Scientist: Which surface of the target, a glutaredoxin family protein from Gammaproteobacteria, does this 94-residue minibinder cover?

Colleague: A largely hydrophobic patch where helices, loops and strands meet. Every structure and binding outcome here is computed rather than measured.

Scientist: The target sequence is: MKSTTPILTFYHRENCHLCEDMWRHLRELQTGRDFDFELVRVDVDSDNVLQQRFGTLVPVLLGDDRVICNYYLDPEALERYLTGVV

The starting binder is: SRFIRRLVELNGEELSEEVRREIEELAENLPEYILEDMIDALASGGSTVPIFDFVLEAREKLSPEERKIFDEMVELQRELMYKAYKRRLRRRQQ

How do they meet?

Colleague: The binder's fourth helix lies along target L57, V67 and N70, while its fifth covers target L18, T56, Y71 and Y72.

Scientist: The first trial is Y82A+Y85H, in the binder's fifth helix. Y82 rests against target H17 and L18, and Y85 against target Y72. Does this damage the interface?

Colleague: No, it likely benefits binding, and this becomes the working design. A82 keeps target L18 and adds a backbone hydrogen bond to Y72, which H85 still touches. Binder R78 gains a hydrogen bond to the backbone of target V58. Smaller side chains may let the helix settle closer, though neither mutation can be credited alone.

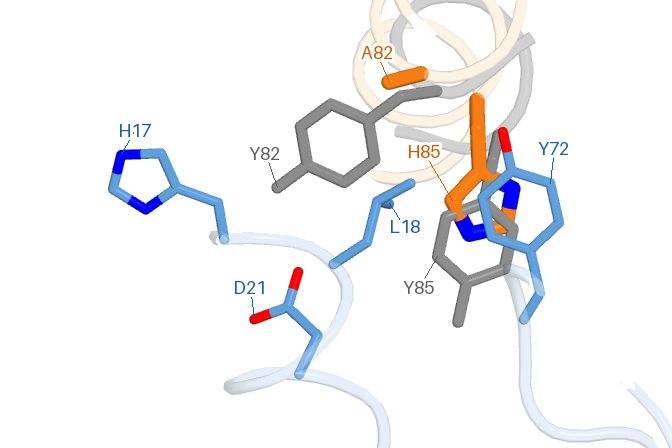
Y82A+Y85H near target H17, L18, D21 and Y72, with old side chains gray, new ones orange and target residues blue. The close-ups each come from a single predicted structure, whose polar contacts are dashed; the text follows the consensus of the predictions, so the two can differ.

Scientist: Binder D71, in the same helix, touches target T56. In what direction, if any, would D71S move binding?

Colleague: Sharply downward, by prediction. The binder has no dependable placement, so there are no new contacts to read. Serine may lack the reach or charge needed there.

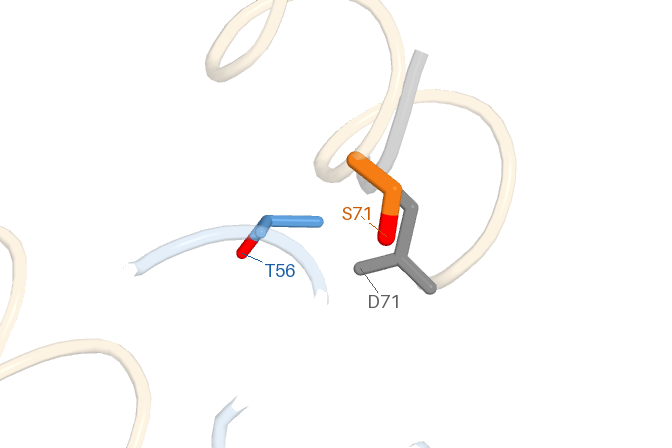
D71S near target T56, overlaid on the earlier pose.

Scientist: Binder E75 also touches target T56, and A82 meets target L18 and Y72. Would E75P+A82R compromise the hold?

Colleague: Yes, likely severely, and the docking becomes uncertain. Proline tends to break helices, and arginine may crowd target L18. Either could be responsible.

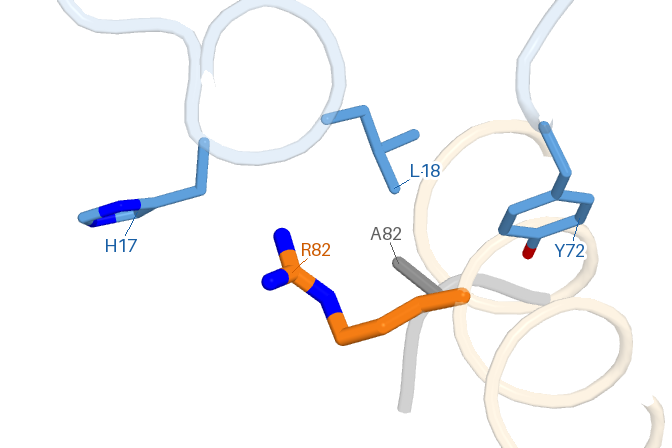
A82R near target H17, L18 and Y72, overlaid on the earlier pose.

Scientist: Binder V55, in the fourth helix, leans on target L57, and D71 on target T56. What's V55I+D71W likely to do to binding?

Colleague: Likely diminish it greatly, with no convincing bound arrangement. Both mutations add bulk, and tryptophan also removes the acid, so isoleucine may be blameless.

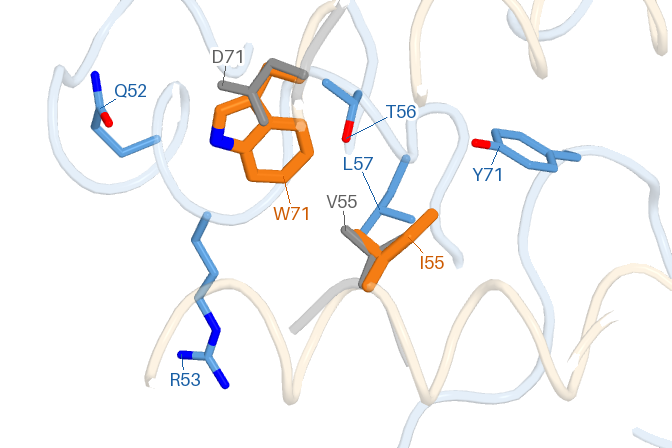
V55I+D71W near target R53, T56 and L57, overlaid on the earlier pose.

Scientist: Does V55F+A82L undermine what the working design does well, with V55 against target L57 and A82 against target L18?

Colleague: Yes, it is predicted to undermine it badly, leaving the binder's position unresolved. Hydrophobic groups suit leucine partners, but one or both of these may not fit.

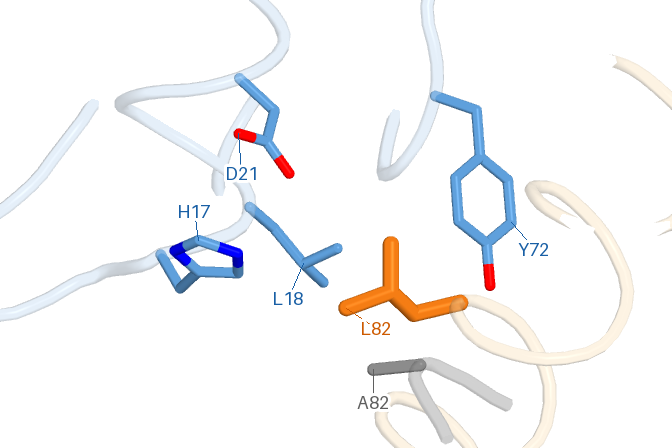
A82L near target H17, L18, D21 and Y72.

Scientist: Binder V19, in the second helix, has no lasting target contact. R78 lies against target L18 and Y71 and hydrogen-bonds to the V58 backbone. Does V19L+R78Q damage the interface?

Colleague: Yes, binding likely suffers heavily, and no reliable complex emerges. Glutamine is shorter and uncharged, so it probably cannot bridge those target residues, although V19L could also disturb the binder's fold.

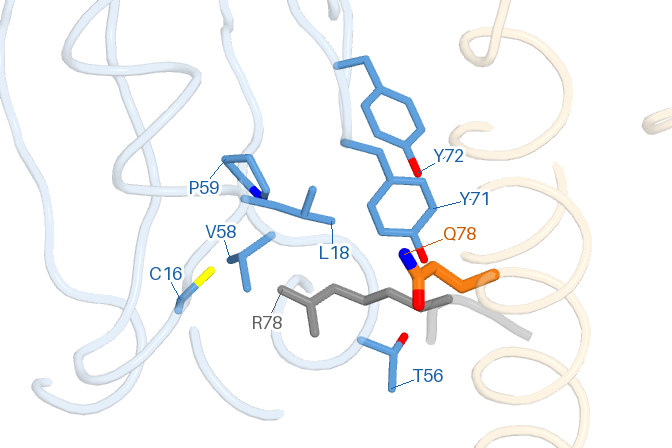
R78Q near target L18, V58, Y71 and Y72.

Scientist: Binder E75 sits against target T56. Which way would E75M move binding?

Colleague: Upward, in the prediction, and it joins the working design. M75 touches the same threonine. A flexible, nonpolar chain plausibly covers its methyl group without burying a charge, and methionine suits a helix.

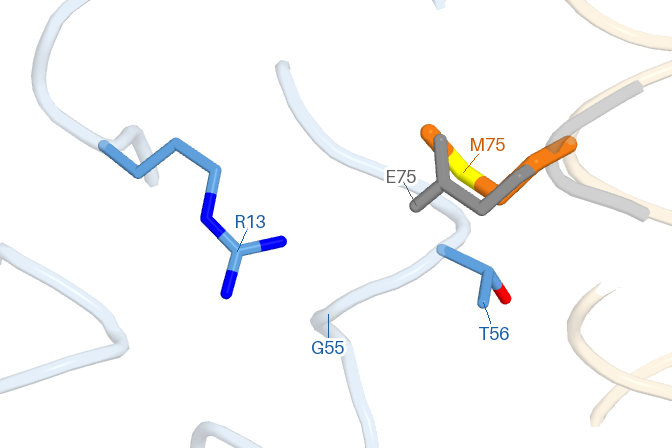
E75M near target R13, G55 and T56.

Scientist: With M75 on target T56 and A82 on target L18, would M75H+A82L compromise the hold?

Colleague: Yes, it would probably weaken it greatly. H75 loses steady contact with the target, while L82 still meets L18. The lost contact is a plausible cause, but A82L appears in another poor pair and is suspect too.

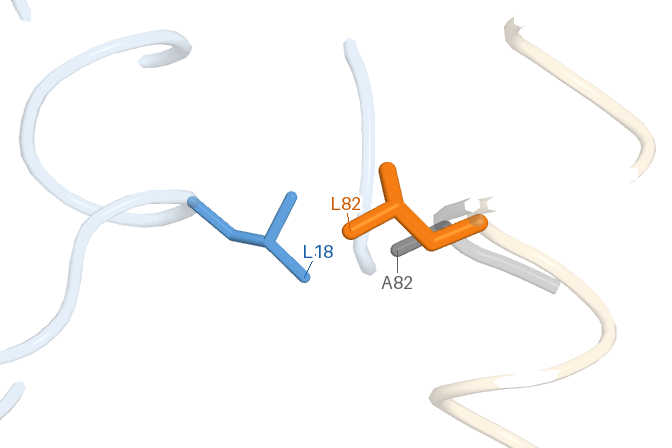
A82L beside target L18.

Scientist: In the binder's fourth helix, T48 hydrogen-bonds to target N70, including its backbone, and now touches Y72. D53 only grazes target V67. What's T48L+D53N likely to do?

Colleague: Likely cut binding drastically, with no trustworthy placement. Leucine lacks threonine's hydroxyl, which seems the likelier problem, though this pair cannot clear D53N.

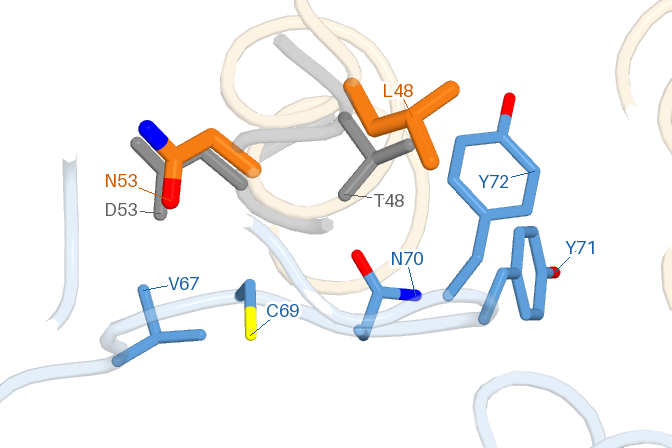
T48L+D53N near target V67, N70 and Y72, overlaid on the earlier pose.

Scientist: In that helix, V49 rests on target V67, and R59 by now just brushes target Q52. Does V49K+R59H undermine the working design?

Colleague: Yes, predicted binding is weaker. K49 still meets target V67 and H59 still brushes Q52, so the contacts explain little. A charge beside that hydrophobic valine may be unfavorable.

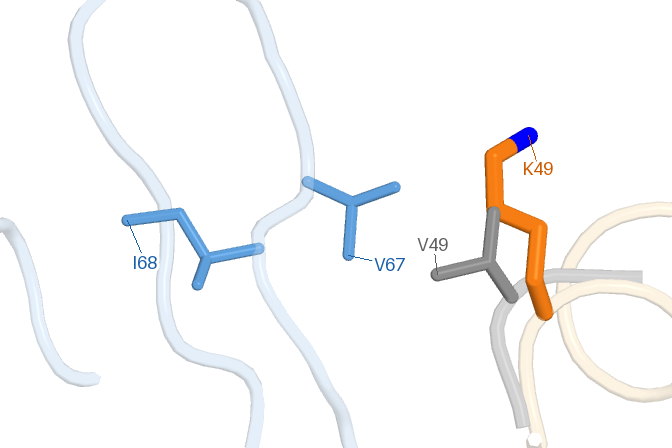
V49K near target V67 and I68.

Scientist: Binder D71 touches target T56, and H85 touches target Y72. Does D71H+H85F damage the interface?

Colleague: Yes, binding likely suffers a great deal. Yet both contacts persist, and binder M81 and A82 gain backbone hydrogen bonds to target Y72. The contacts don't explain the drop, though losing the acid at 71 fits the earlier trials.

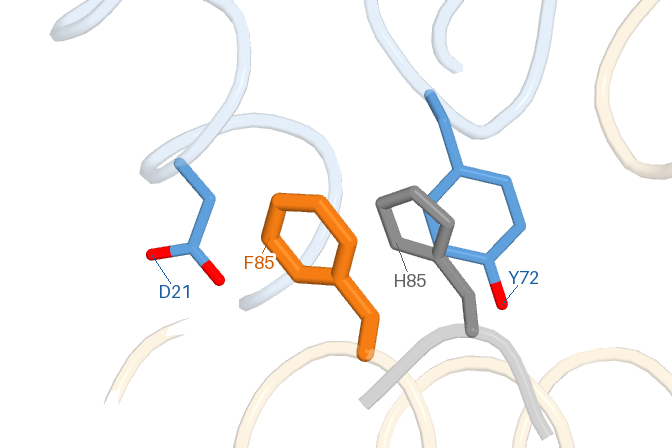
H85F near target D21 and Y72.

Scientist: Binder T48 bonds to target N70 and touches Y72. In what direction would T48I alone move binding?

Colleague: Steeply downward in the model, which cannot place the binder with confidence. Isoleucine is branched like threonine but larger and without a hydroxyl. Like the leucine result, this suggests that the hydrogen bonds to target N70 matter.

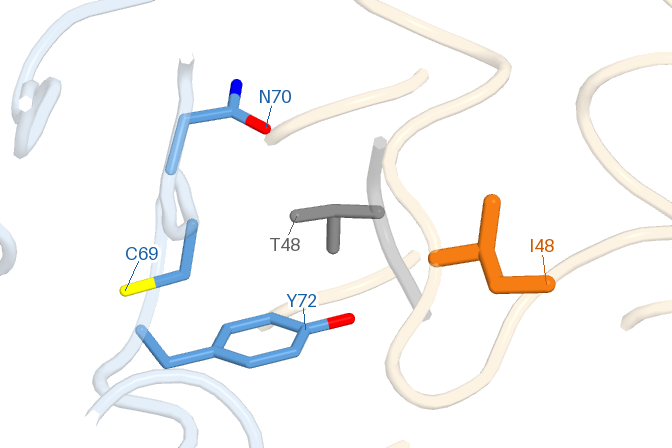
T48I near target C69, N70 and Y72, overlaid on the earlier pose.

Scientist: Binder F52, in the fourth helix, nestles among target F54, L57, V60, V67 and N70. Would F52G compromise the hold?

Colleague: Yes, very likely by a wide margin. The binder adopts a different pose, with G52 merely skimming target V67. Removing the ring presumably empties a hydrophobic pocket, and glycine may also loosen the helix.

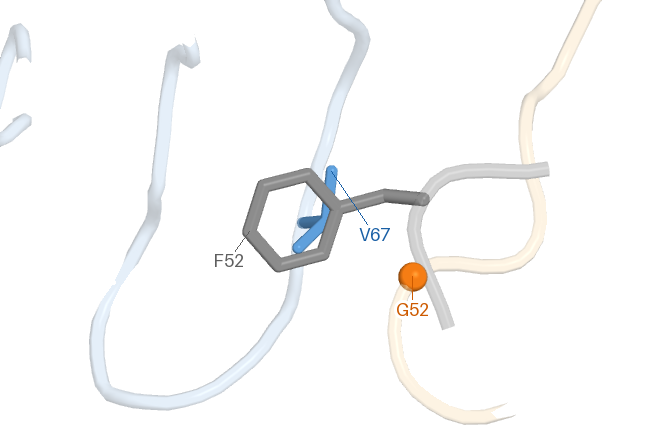
F52G near target V67, with the old binder overlaid on the new pose.

Scientist: What's D71E likely to do, given that D71 touches target T56?

Colleague: Likely nothing overall, so the working design keeps D71. E71 retains the contact and hydrogen-bonds to target T56. Binder R59 gains hydrogen bonds to target T56 and the R53 backbone, while binder L56 loses target R53. Among the replacements tried here, only the acid is tolerated, suggesting that the carboxylate matters.

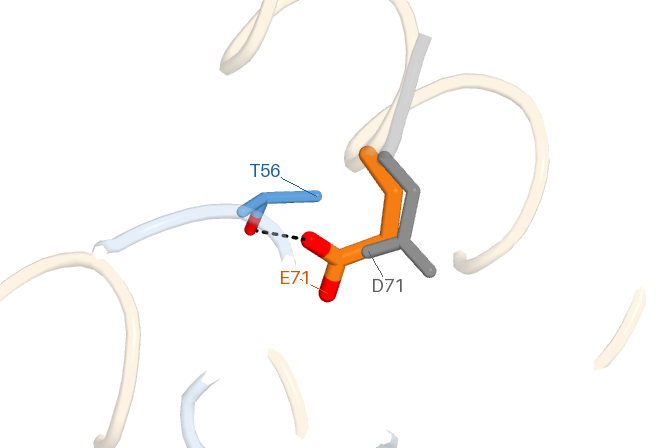
D71E beside target T56.

Scientist: In the binder's fourth helix, I51 has no consistent target contact, and R59 brushes target Q52. Does I51F+R59Q undermine the working design?

Colleague: No, it is predicted to build on it, and both mutations carry forward. F51 reaches target Y71, and Q59 hydrogen-bonds to the backbone of target R53. Binder L56 adds target F54, and binder R67 bonds to the backbone of target Q52. Aromatic packing and a neutral amide near the target's arginine could each help, but their shares are unknown.

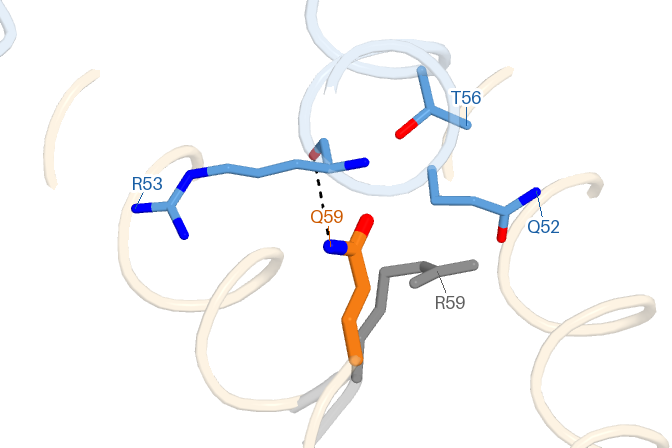
R59Q near target Q52, R53 and T56.

Scientist: Binder F51 lies against target Y71, and D53 grazes target V67. Does F51M+D53E damage the interface?

Colleague: No, binding likely holds about level, and the working design stays. Neither M51 nor E53 keeps a steady target contact. The ring's contact with Y71 may therefore be dispensable, unless D53E offsets its loss.

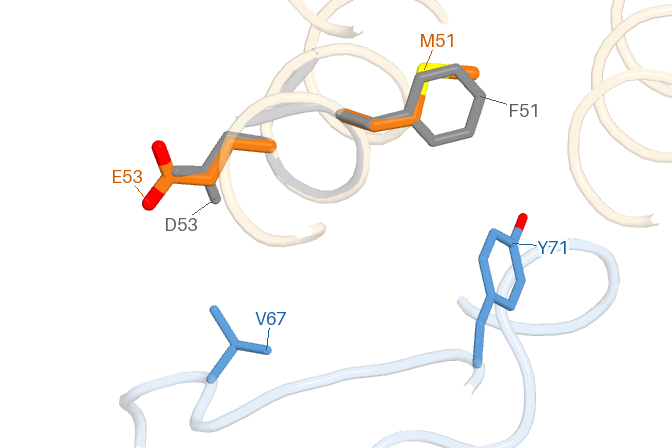
F51M+D53E near target V67 and Y71.

Scientist: Which design is best overall?

Colleague: The one carrying I51F+R59Q+E75M+Y82A+Y85H. It is predicted to bind far better than the start, with a confidently modelled interface.

Its sequence is: SRFIRRLVELNGEELSEEVRREIEELAENLPEYILEDMIDALASGGSTVPFFDFVLEAQEKLSPEERKIFDEMVMLQRELMAKAHKRRLRRRQQ

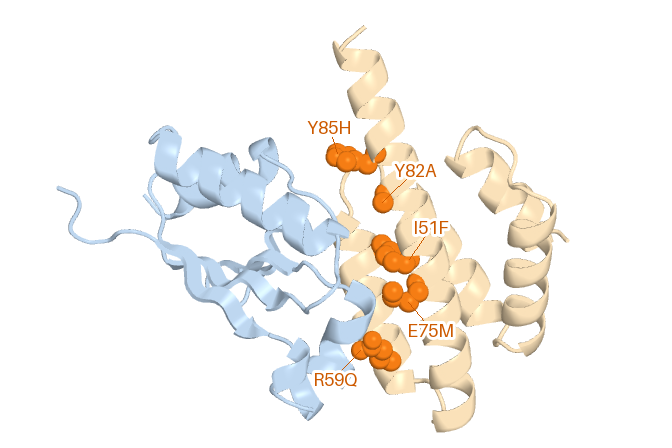
The final complex, with the target pale blue, the binder pale orange and side chains that differ from the start as orange spheres.

Scientist: So what does this target want from a binder?

Colleague: The predictions favor a large hydrophobic side chain like F52 in the pocket around target F54, L57, V60 and V67, a small hydrogen-bonding one like T48 at target N70, and an acid at 71 with a flexible nonpolar residue at 75 beside target T56. With less certainty, since the mutations came in pairs, they favor binder R78 reaching the target V58 backbone, compact hydrophobics at 49 and 55, alanine at 82 with histidine at 85, and glutamine at 59 with phenylalanine or methionine at 51.

They argue against emptying the pocket, replacing the hydroxyl at 48 with hydrocarbon, or dropping the acid at 71. More tentatively, they disfavor proline at 75, a charge at 49, and extra bulk at 55 or 82.